# Side-chain recognition in a minibinder for restriction endonuclease subunit R

The target was restriction endonuclease subunit R from Bacteroidota.

Target sequence: MLKLSFPNYEFRLKKINQKRFIFDDIRKKYIELTPEEWVRQNCLRFLEKEKKFKKALISVEKKIQLNNTTKRFDILAHDINGNCILLVECKAPNIRISQKSFDQILSYNNVINAKYLMVTNGIIHYYCKVNKDQNKIDFLKEIPTNK

Starting binder sequence: SIKVDQFEMGKITLKYLLKFAKEQKGDLEVLEMIKNYAKDILEYIIPSLPPKEQKELKKLVKEVLEMVEKKEKQ

Folding the sequences together gives this model.
């Protein structure tokens, strides 16, 4: 497994017919282990273990309607009151994060309206907050710990 | 319509790459990836910046690449 810039976490892995699978604690099933899925699963552990988001308040790869198209976000975390707190976009480690990556998560956030955004390829993590009054992104050193 | 500040993004990226490179213990795949990201900043972000910002980010790129080279020899 490629070493990512997250803390080391333990995962349930298995191999079926030459394919590797990783157990997803949110969706409660084994998922095919791709480079992007590796980033997503490490990010889920990071959010739970380091940032104290509760598994019950995290949604993974759910559909959203965006201007008559159906898109799928990677990770969305809520608070206990149902407010959208953090929206995450995960990329495979070999994908360069660019303006296009931010355009993508911002378009999702026009519907979702999360307080914080995170874009990651597992090596580089960007944390940010949308400043709607100034129509800009403010970069953050970290996402605040939730509860 | 929201444009990301390319200087700030580049600086954040390079600081992360430097930190991550320092943590490596000779993992050549990871080190090559770090090198490629630093070179991408030099190619795709730095040319669009004012001279003072270019100088600052070029210094960080050099630090990242020197750290990668150091770790590759471990």
């Amino acid at each position: 497994m490629l070493k990512l810039s997250f803390p080391n976490y333990e995962f349930r892995l298995k191999k079926i017919n030459q394919k590797r699978f990783i157990f997803d604690d949110i969706r409660k099933k084994y998922i095919e282990l791709t480079p992007e899925e590796w980033v997503r699963q490490n990010c889920l552990r990071f959010l739970e273990k380091e940032k104290k988001f509760k598994k019950a308040l995290i949604s993974v790869e759910k559909k959203i309607q965006l201007n008559n198209t159906t898109k799928r976000f990677d990770i969305l975390a809520h608070d206990i009151n149902g407010n959208c707190i953090l929206l995450v976009e995960c990329k495979a480690p070999n994908i360069r994060i660019s303006q296009k990556s931010f355009d993508q998560i911002l378009s999702y956030n026009n519907v979702i309206n999360a307080k914080y955004l995170m874009v990651t390829n597992g090596i580089i993590h960007y944390y940010c907050k949308v400043n709607k009054d100034q129509n800009k992104i403010d970069f953050l050193k970290e996402i605040p710990t939730n509860k | 319509s929201i444009k990301v500040d390319q200087f700030e993004m580049g600086k954040i990226t390079l600081k992360y790459l430097l930190k991550f490179a320092k943590e490596q213990k000779g993992d050549l795949e990871v080190l090559e990836m770090i090198k490629n990201y630093a070179k991408d900043i030099l190619e795709y972000i730095i040319p669009s910046l004012p001279p003072k910002e270019q100088k600052e980010l070029k210094k960080l790129v050099k630090e990242v690449l020197e750290m990668v080279e150091k770790k590759e020899k471990q």

Nothing was measured experimentally; all structures and binding outcomes were computational predictions.

## 1. V4I

The mutation under evaluation was V4I, and the mutant was predicted to bind as tightly as the starting design, which remained the running best. In the binder's N-terminal loop, Val4 made a backbone hydrogen bond to target Gln99 and lay against Gln99, Phe102 and Phe139. Isoleucine kept these contacts and also reached target Ile137, to no evident advantage.

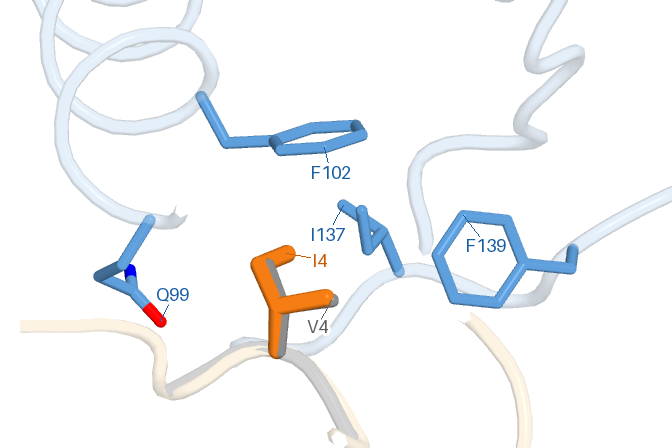
V4I beside target Gln99, Phe102, Ile137 and Phe139, with the old side chain gray, the new one orange and target residues blue. Dashes in these pictures mark polar contacts in a single prediction; the description keeps to bonds found in a majority of the models.

## 2. I12E

According to the prediction, the I12E mutant bound worse than the running best. Ile12, in the binder's first helix, rested against target Tyr126 and Phe139, whereas glutamate touched only Phe139. A charged carboxylate was probably a poor replacement for hydrocarbon beside these aromatic rings.

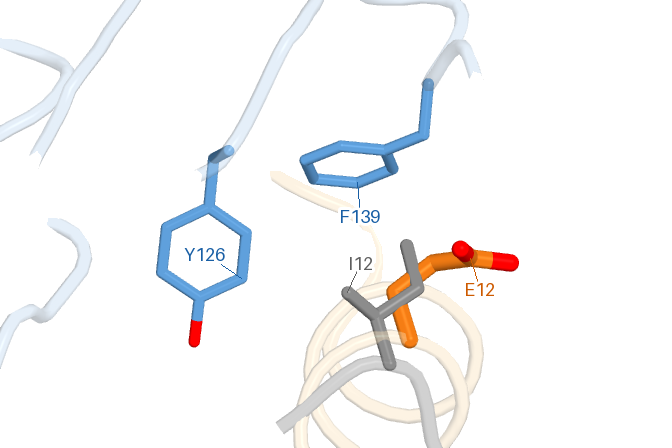
I12E with target Tyr126 and Phe139.

## 3. T13V

The T13V mutant was expected to bind worse than the running best. Binder Thr13, in the first helix, touched target Ile124 and hydrogen-bonded to Tyr126. Valine contacted both but could not form that bond. Its methyl group, occupying the place of a hydroxyl, may have been an awkward neighbour for the tyrosine.

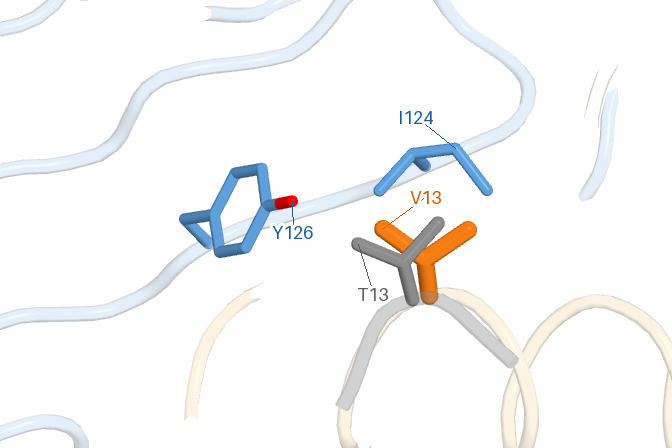
T13V with target Ile124 and Tyr126.

## 4. D40K

Evaluation of D40K gave a predicted affinity similar to that of the running best. Asp40, in the binder's second helix, lay against target Arg96, and so did lysine. Tolerance of the charge reversal suggested that this contact owed little to electrostatic attraction.

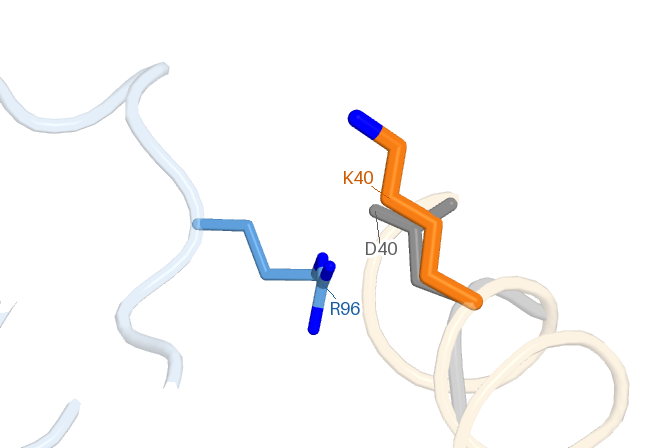
D40K beside target Arg96.

## 5. E8I

By prediction, the E8I mutant bound much like the running best. Glu8, in the binder's first helix, touched target Phe139. Isoleucine offered the ring a more hydrophobic surface but found no additional partner.

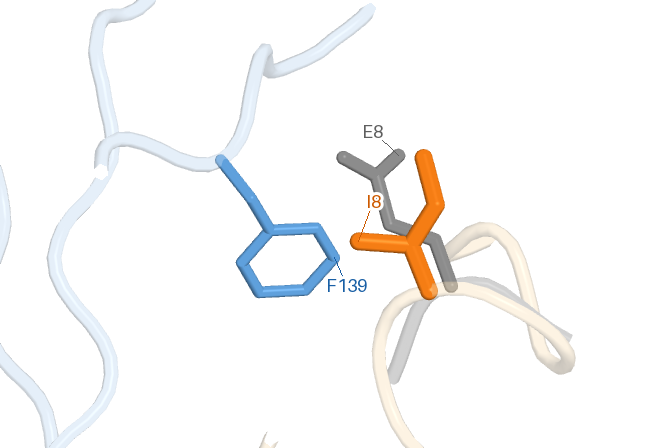
E8I beside target Phe139.

## 6. V4F and Y16R

The mutant combining V4F and Y16R was expected to bind worse than the running best. Binder Phe4 kept valine's nonpolar contacts, but both it and Ile2 lost their backbone hydrogen bonds to target Gln99. In the first helix, Arg16 preserved tyrosine's contact with target His125 and added hydrogen bonds to the backbone of His125 and Lys141.

Elsewhere, binder Asp40 gained a salt bridge to target Arg96, while binder Met9 and Met33 lost contact with target Phe102 and Ile123, respectively. The bulky phenyl ring may have displaced the loop, although neither mutation was tested alone.

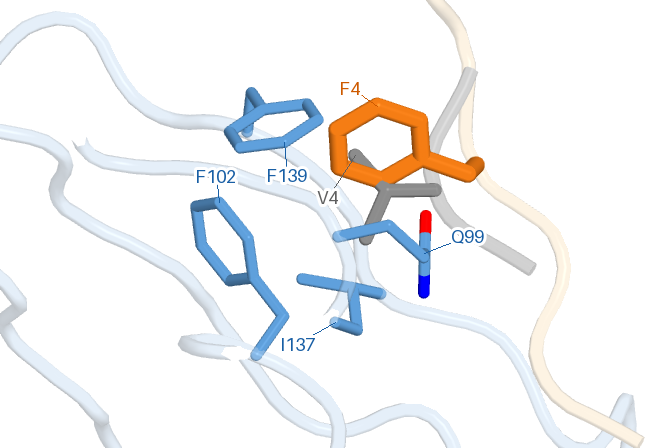
V4F among target Gln99, Phe102, Ile137 and Phe139.

## 7. D5I

With D5I under evaluation, the modelled binder was about as tight as the running best. Asp5, in the binder's loop, only grazed target Phe139, and isoleucine made no lasting contact. The added hydrocarbon apparently had little to bury itself against.

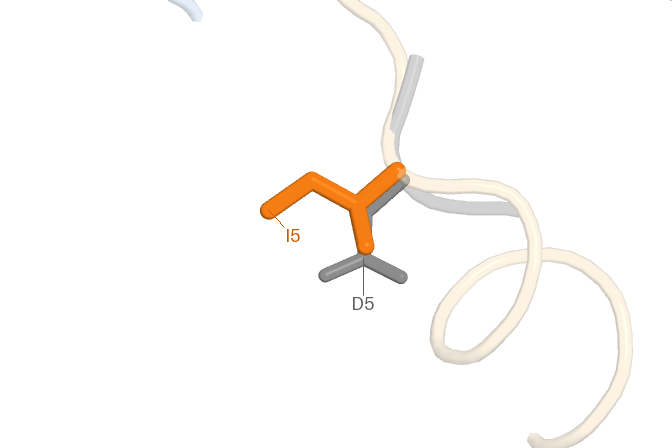
D5I, with no target residue near enough to be drawn.

## 8. Y16Q and Y37H

According to the prediction, the mutant carrying Y16Q and Y37H bound far worse than the running best. Binder Tyr16 had leaned on target His125. Tyr37, in the binder's second helix, had touched target Ile124 and hydrogen-bonded to Asn121 and the backbone of Pro93. The mutant could not be placed reliably on the target, so its contacts could not explain the loss, nor could either mutation be singled out.

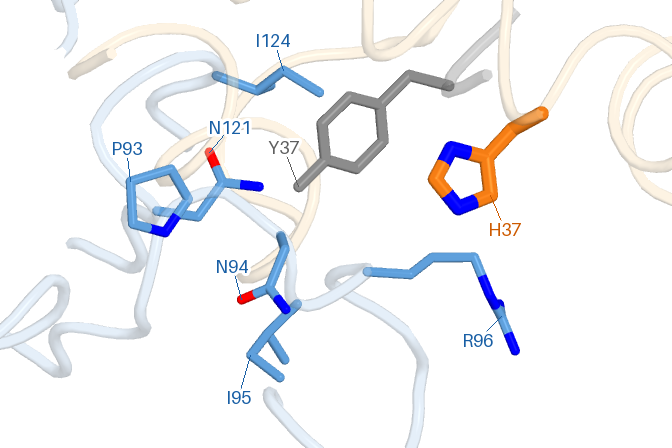
Y37H, with the mutant laid onto the earlier design's pose, near target Pro93, Asn121 and Ile124.

## 9. M33I

The M33I mutant was expected to bind better than the starting design, and it became the running best. Met33, in the binder's second helix, contacted target Leu2, Pro93 and Ile123, while isoleucine retained only Leu2. The contacts therefore did not account for the gain. One possibility was that the less flexible side chain gave up less freedom on binding.

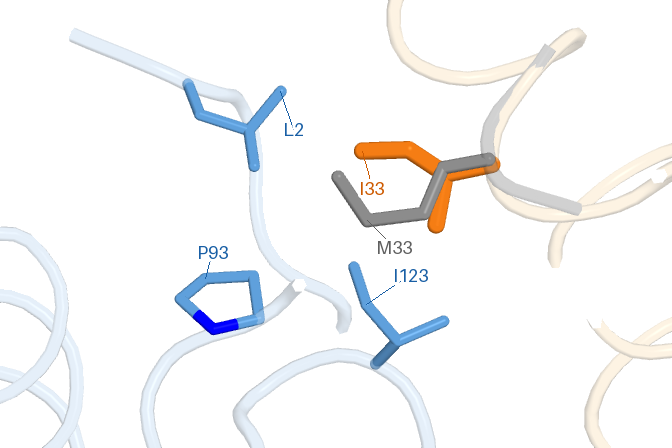
M33I with target Leu2, Pro93 and Ile123.

## 10. E8Y

The next mutation evaluated was E8Y, which gave a looser predicted binder than the running best. Like binder Glu8 before it, tyrosine touched only target Phe139. Bringing two aromatic rings together conferred no benefit, and the unchanged contacts left the decline unexplained.

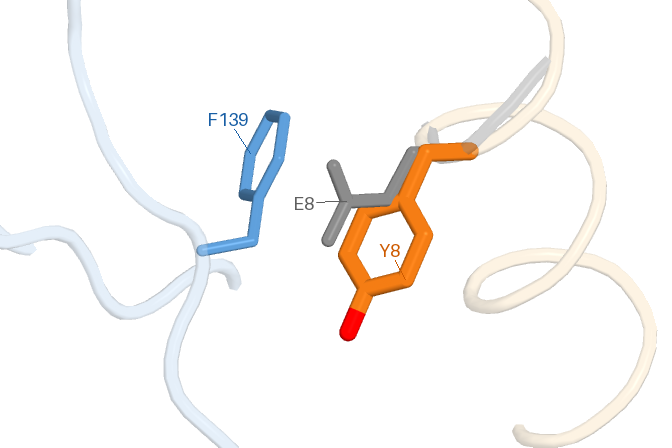
E8Y beside target Phe139.

## 11. Y37V

In the prediction, the Y37V mutant bound worse than the running best. With Ile33 present, binder Tyr37 hydrogen-bonded to target Asn121 and the backbone of Pro93 and Ile95, and nestled against Ile95, Arg96, Ile123 and Ile124. Valine sustained none of this, presumably being too short and lacking a polar group. Binder Ile12 and Phe20 also lost contacts, and new hydrogen bonds from binder Tyr16 to target Ser5 did not compensate.

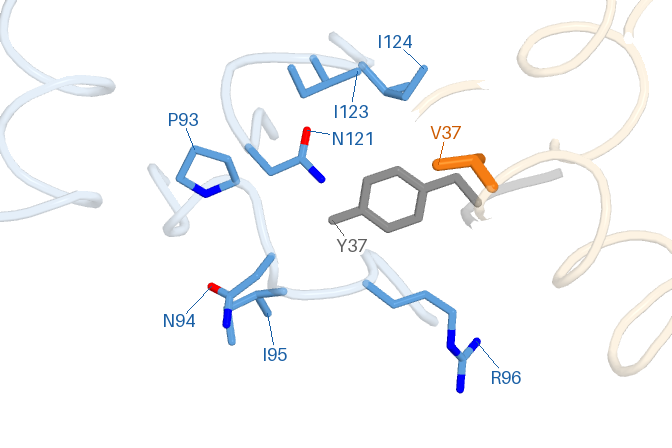
Y37V with target Pro93, Ile95, Arg96, Asn121, Ile123 and Ile124.

## 12. Y37H

The Y37H mutant was expected to bind better than the running best, and the mutation was carried forward with M33I. Binder His37 kept the hydrogen bonds to target Asn121 and the Pro93 backbone, lost the one to Ile95, and lay against Asn94 and Ile124. Binder Val30 now reached target Leu2, and binder Ile33 met target Pro93. The smaller polar ring may have let the second helix settle more closely while preserving its anchors.

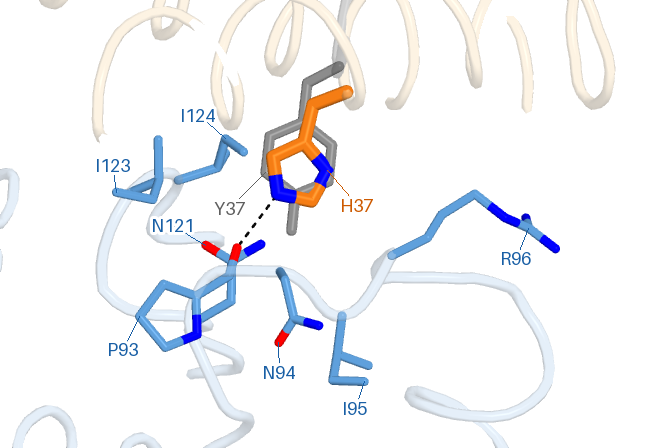
Y37H with target Pro93, Asn94, Ile95, Asn121 and Ile124.

## 13. H37T

When H37T was evaluated, the result was a looser predicted binder than the running best. Threonine lost the binder histidine's hydrogen bonds to target Pro93 and Asn121 and held no persistent contact of its own. Together with valine, it suggested that this position needed reach, for which polarity alone was no substitute.

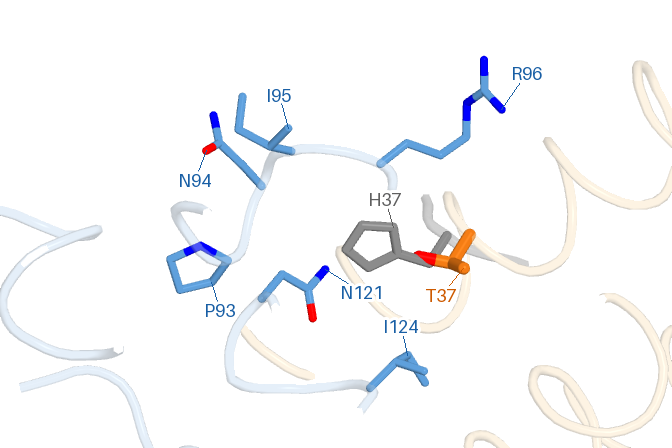
H37T with target Pro93, Asn94, Asn121 and Ile124.

## 14. T13A and Y16Q

According to the prediction, the mutant carrying T13A and Y16Q bound better than the running best, and both mutations were kept. Binder Ala13 still touched target Ile124 but gave up threonine's hydrogen bond to Tyr126. Binder Gln16 stayed against target His125 and added a hydrogen bond to its backbone. Binder Met9 gained a backbone hydrogen bond to target Tyr126 and contacts with Ile97 and Ser98.

Alanine may have left room for the tyrosine to find a new partner where valine had not, but the two mutations' contributions were not separated. Y16Q and Y37H, so unfavorable together in mutant 8, now coexisted, implying that their effect depended on binder positions 13, 33 or both.

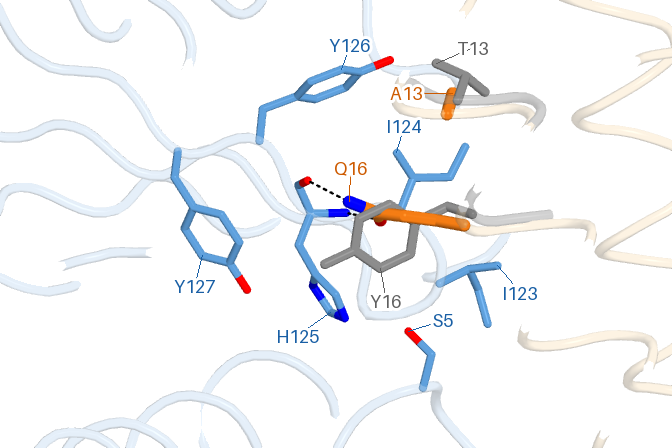
T13A and Y16Q near target Ile124, His125 and Tyr126.

## 15. F20S

The F20S mutant was expected to bind about as well as the running best, which was retained. Phe20, in the binder's first helix, covered target Lys3, Leu4, Ser5 and Ile123, whereas serine made only a hydrogen bond to Ser5. Either that bond offset the lost packing, or the ring had contributed less than its spread suggested.

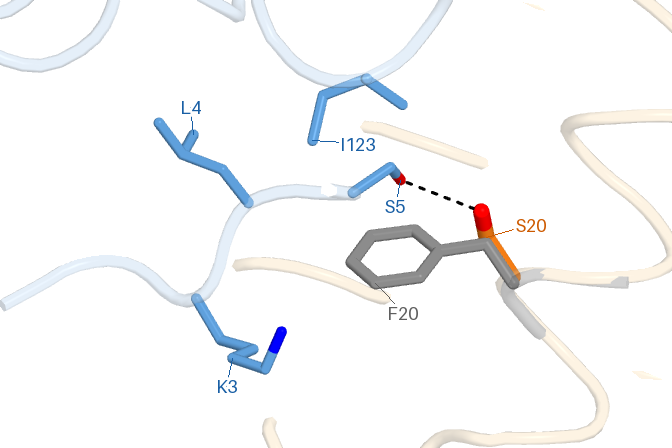
F20S with target Lys3, Leu4, Ser5 and Ile123.

## 16. M9L

Evaluation of M9L gave a computed affinity close to that of the running best. At this first-helix position, leucine kept methionine's contacts with target Phe102 and Tyr126, including the backbone hydrogen bond, but lost Ile97, Ser98 and Phe139. The retained contacts were perhaps the ones that mattered most.

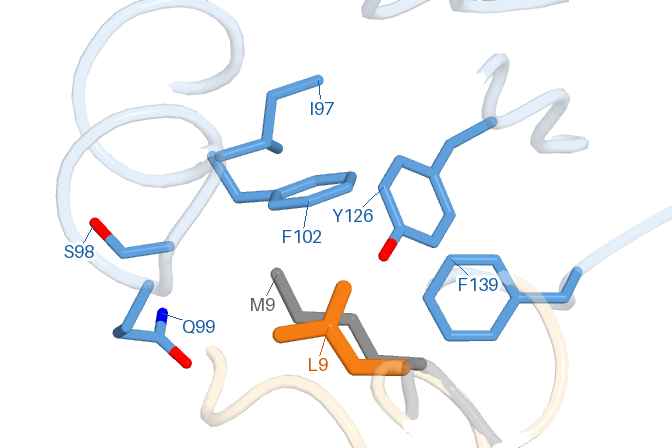
M9L among target Ile97, Ser98, Phe102, Tyr126 and Phe139.

## 17. E8D

By prediction, the E8D mutant bound much as the running best did. Aspartate preserved the charge of binder Glu8 and its contact with target Phe139, so the extra length appeared dispensable. Binder Val4 ceased to rest against target Gln99 without evident cost.

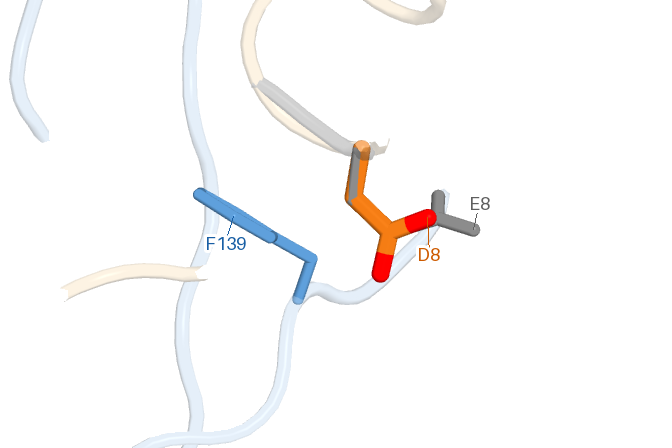
E8D beside target Phe139.

## 18. D5Y

The D5Y mutant and the running best were expected to bind about equally. Like binder Asp5, tyrosine merely brushed target Phe139. Even a large ring seemed unable to engage the target from this loop position.

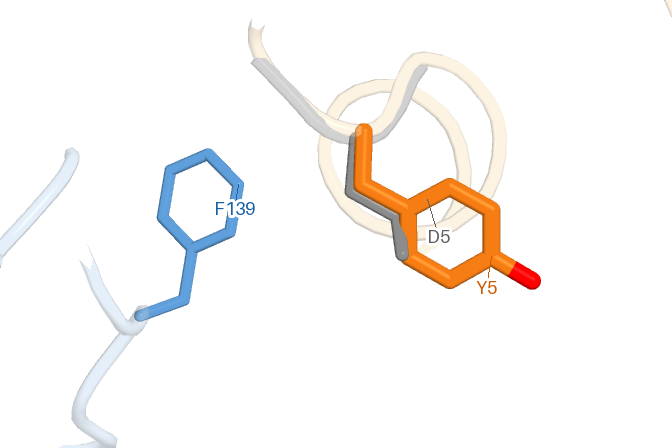
D5Y near target Phe139.

## 19. D5N and Q16N

D5N and Q16N were evaluated together, and the resulting binder was predicted to be about as tight as the running best. Binder Asn5 remained at the fringe of target Phe139. Binder Asn16 kept the hydrogen bond to the target His125 backbone while shifting its packing from His125 to Ile124. The shorter amide apparently served the same role as glutamine.

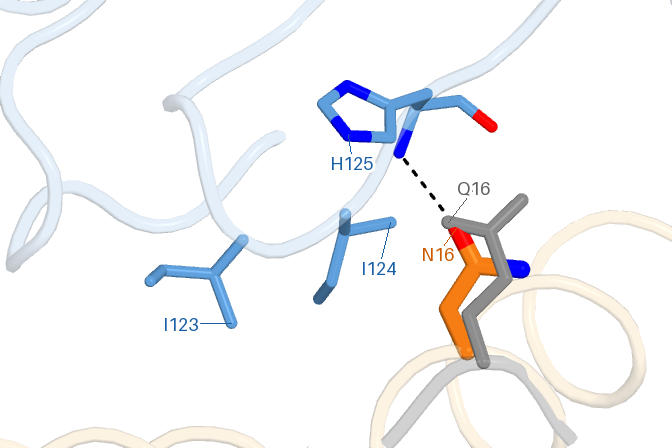
Q16N with target Ile123, Ile124 and His125.

## What the predictions favored

The best design overall was mutant 14, which carried T13A, Y16Q, M33I and Y37H. It was predicted to bind far better than the start, with a confidently modelled interface.

Final binder sequence: SIKVDQFEMGKIALKQLLKFAKEQKGDLEVLEIIKNHAKDILEYIIPSLPPKEQKELKKLVKEVLEMVEKKEKQ

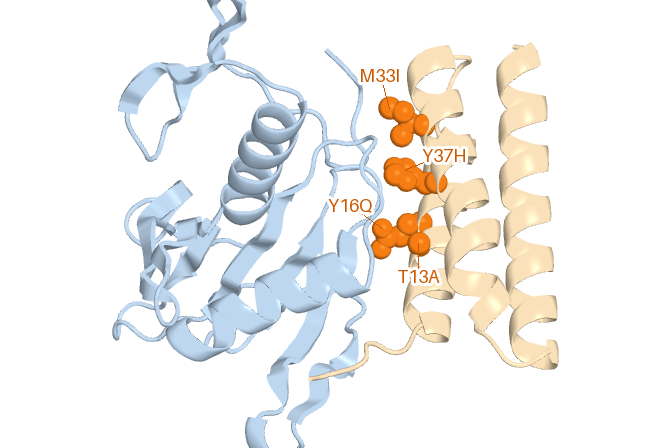
The final complex, with the target pale blue, the binder pale orange and side chains that differ from the start as orange spheres.

The predictions favored a binder that met the target's hydrophobic surface with nonpolar side chains and secured them with hydrogen bonds. Binder Ile2 and Val4 held target Gln99 through backbone bonds, while binder Val4, Met9 and Ile12 covered the aromatic patch of target Phe102, Tyr126 and Phe139. Aliphatic residues suited this region, with isoleucine tolerated at 4 and leucine at 9. Further along, a small residue at 13 was favored in combination with an amide at 16 that could reach the target His125 backbone.

On the binder's second helix, the preference was for isoleucine at 33 and a polar ring at 37 able to bond to target Pro93 and Asn121, with histidine ahead of tyrosine once Ile33 was present. Binder positions 5, 20 and 40 accepted the replacements tried without predicted gain.

The predictions argued against glutamate at binder position 12, valine at 13, tyrosine at 8, short side chains at 37, and V4F combined with Y16R. They also argued against introducing Y16Q and Y37H together into the otherwise unchanged starting design, although the same pair was favored alongside Ala13 and Ile33.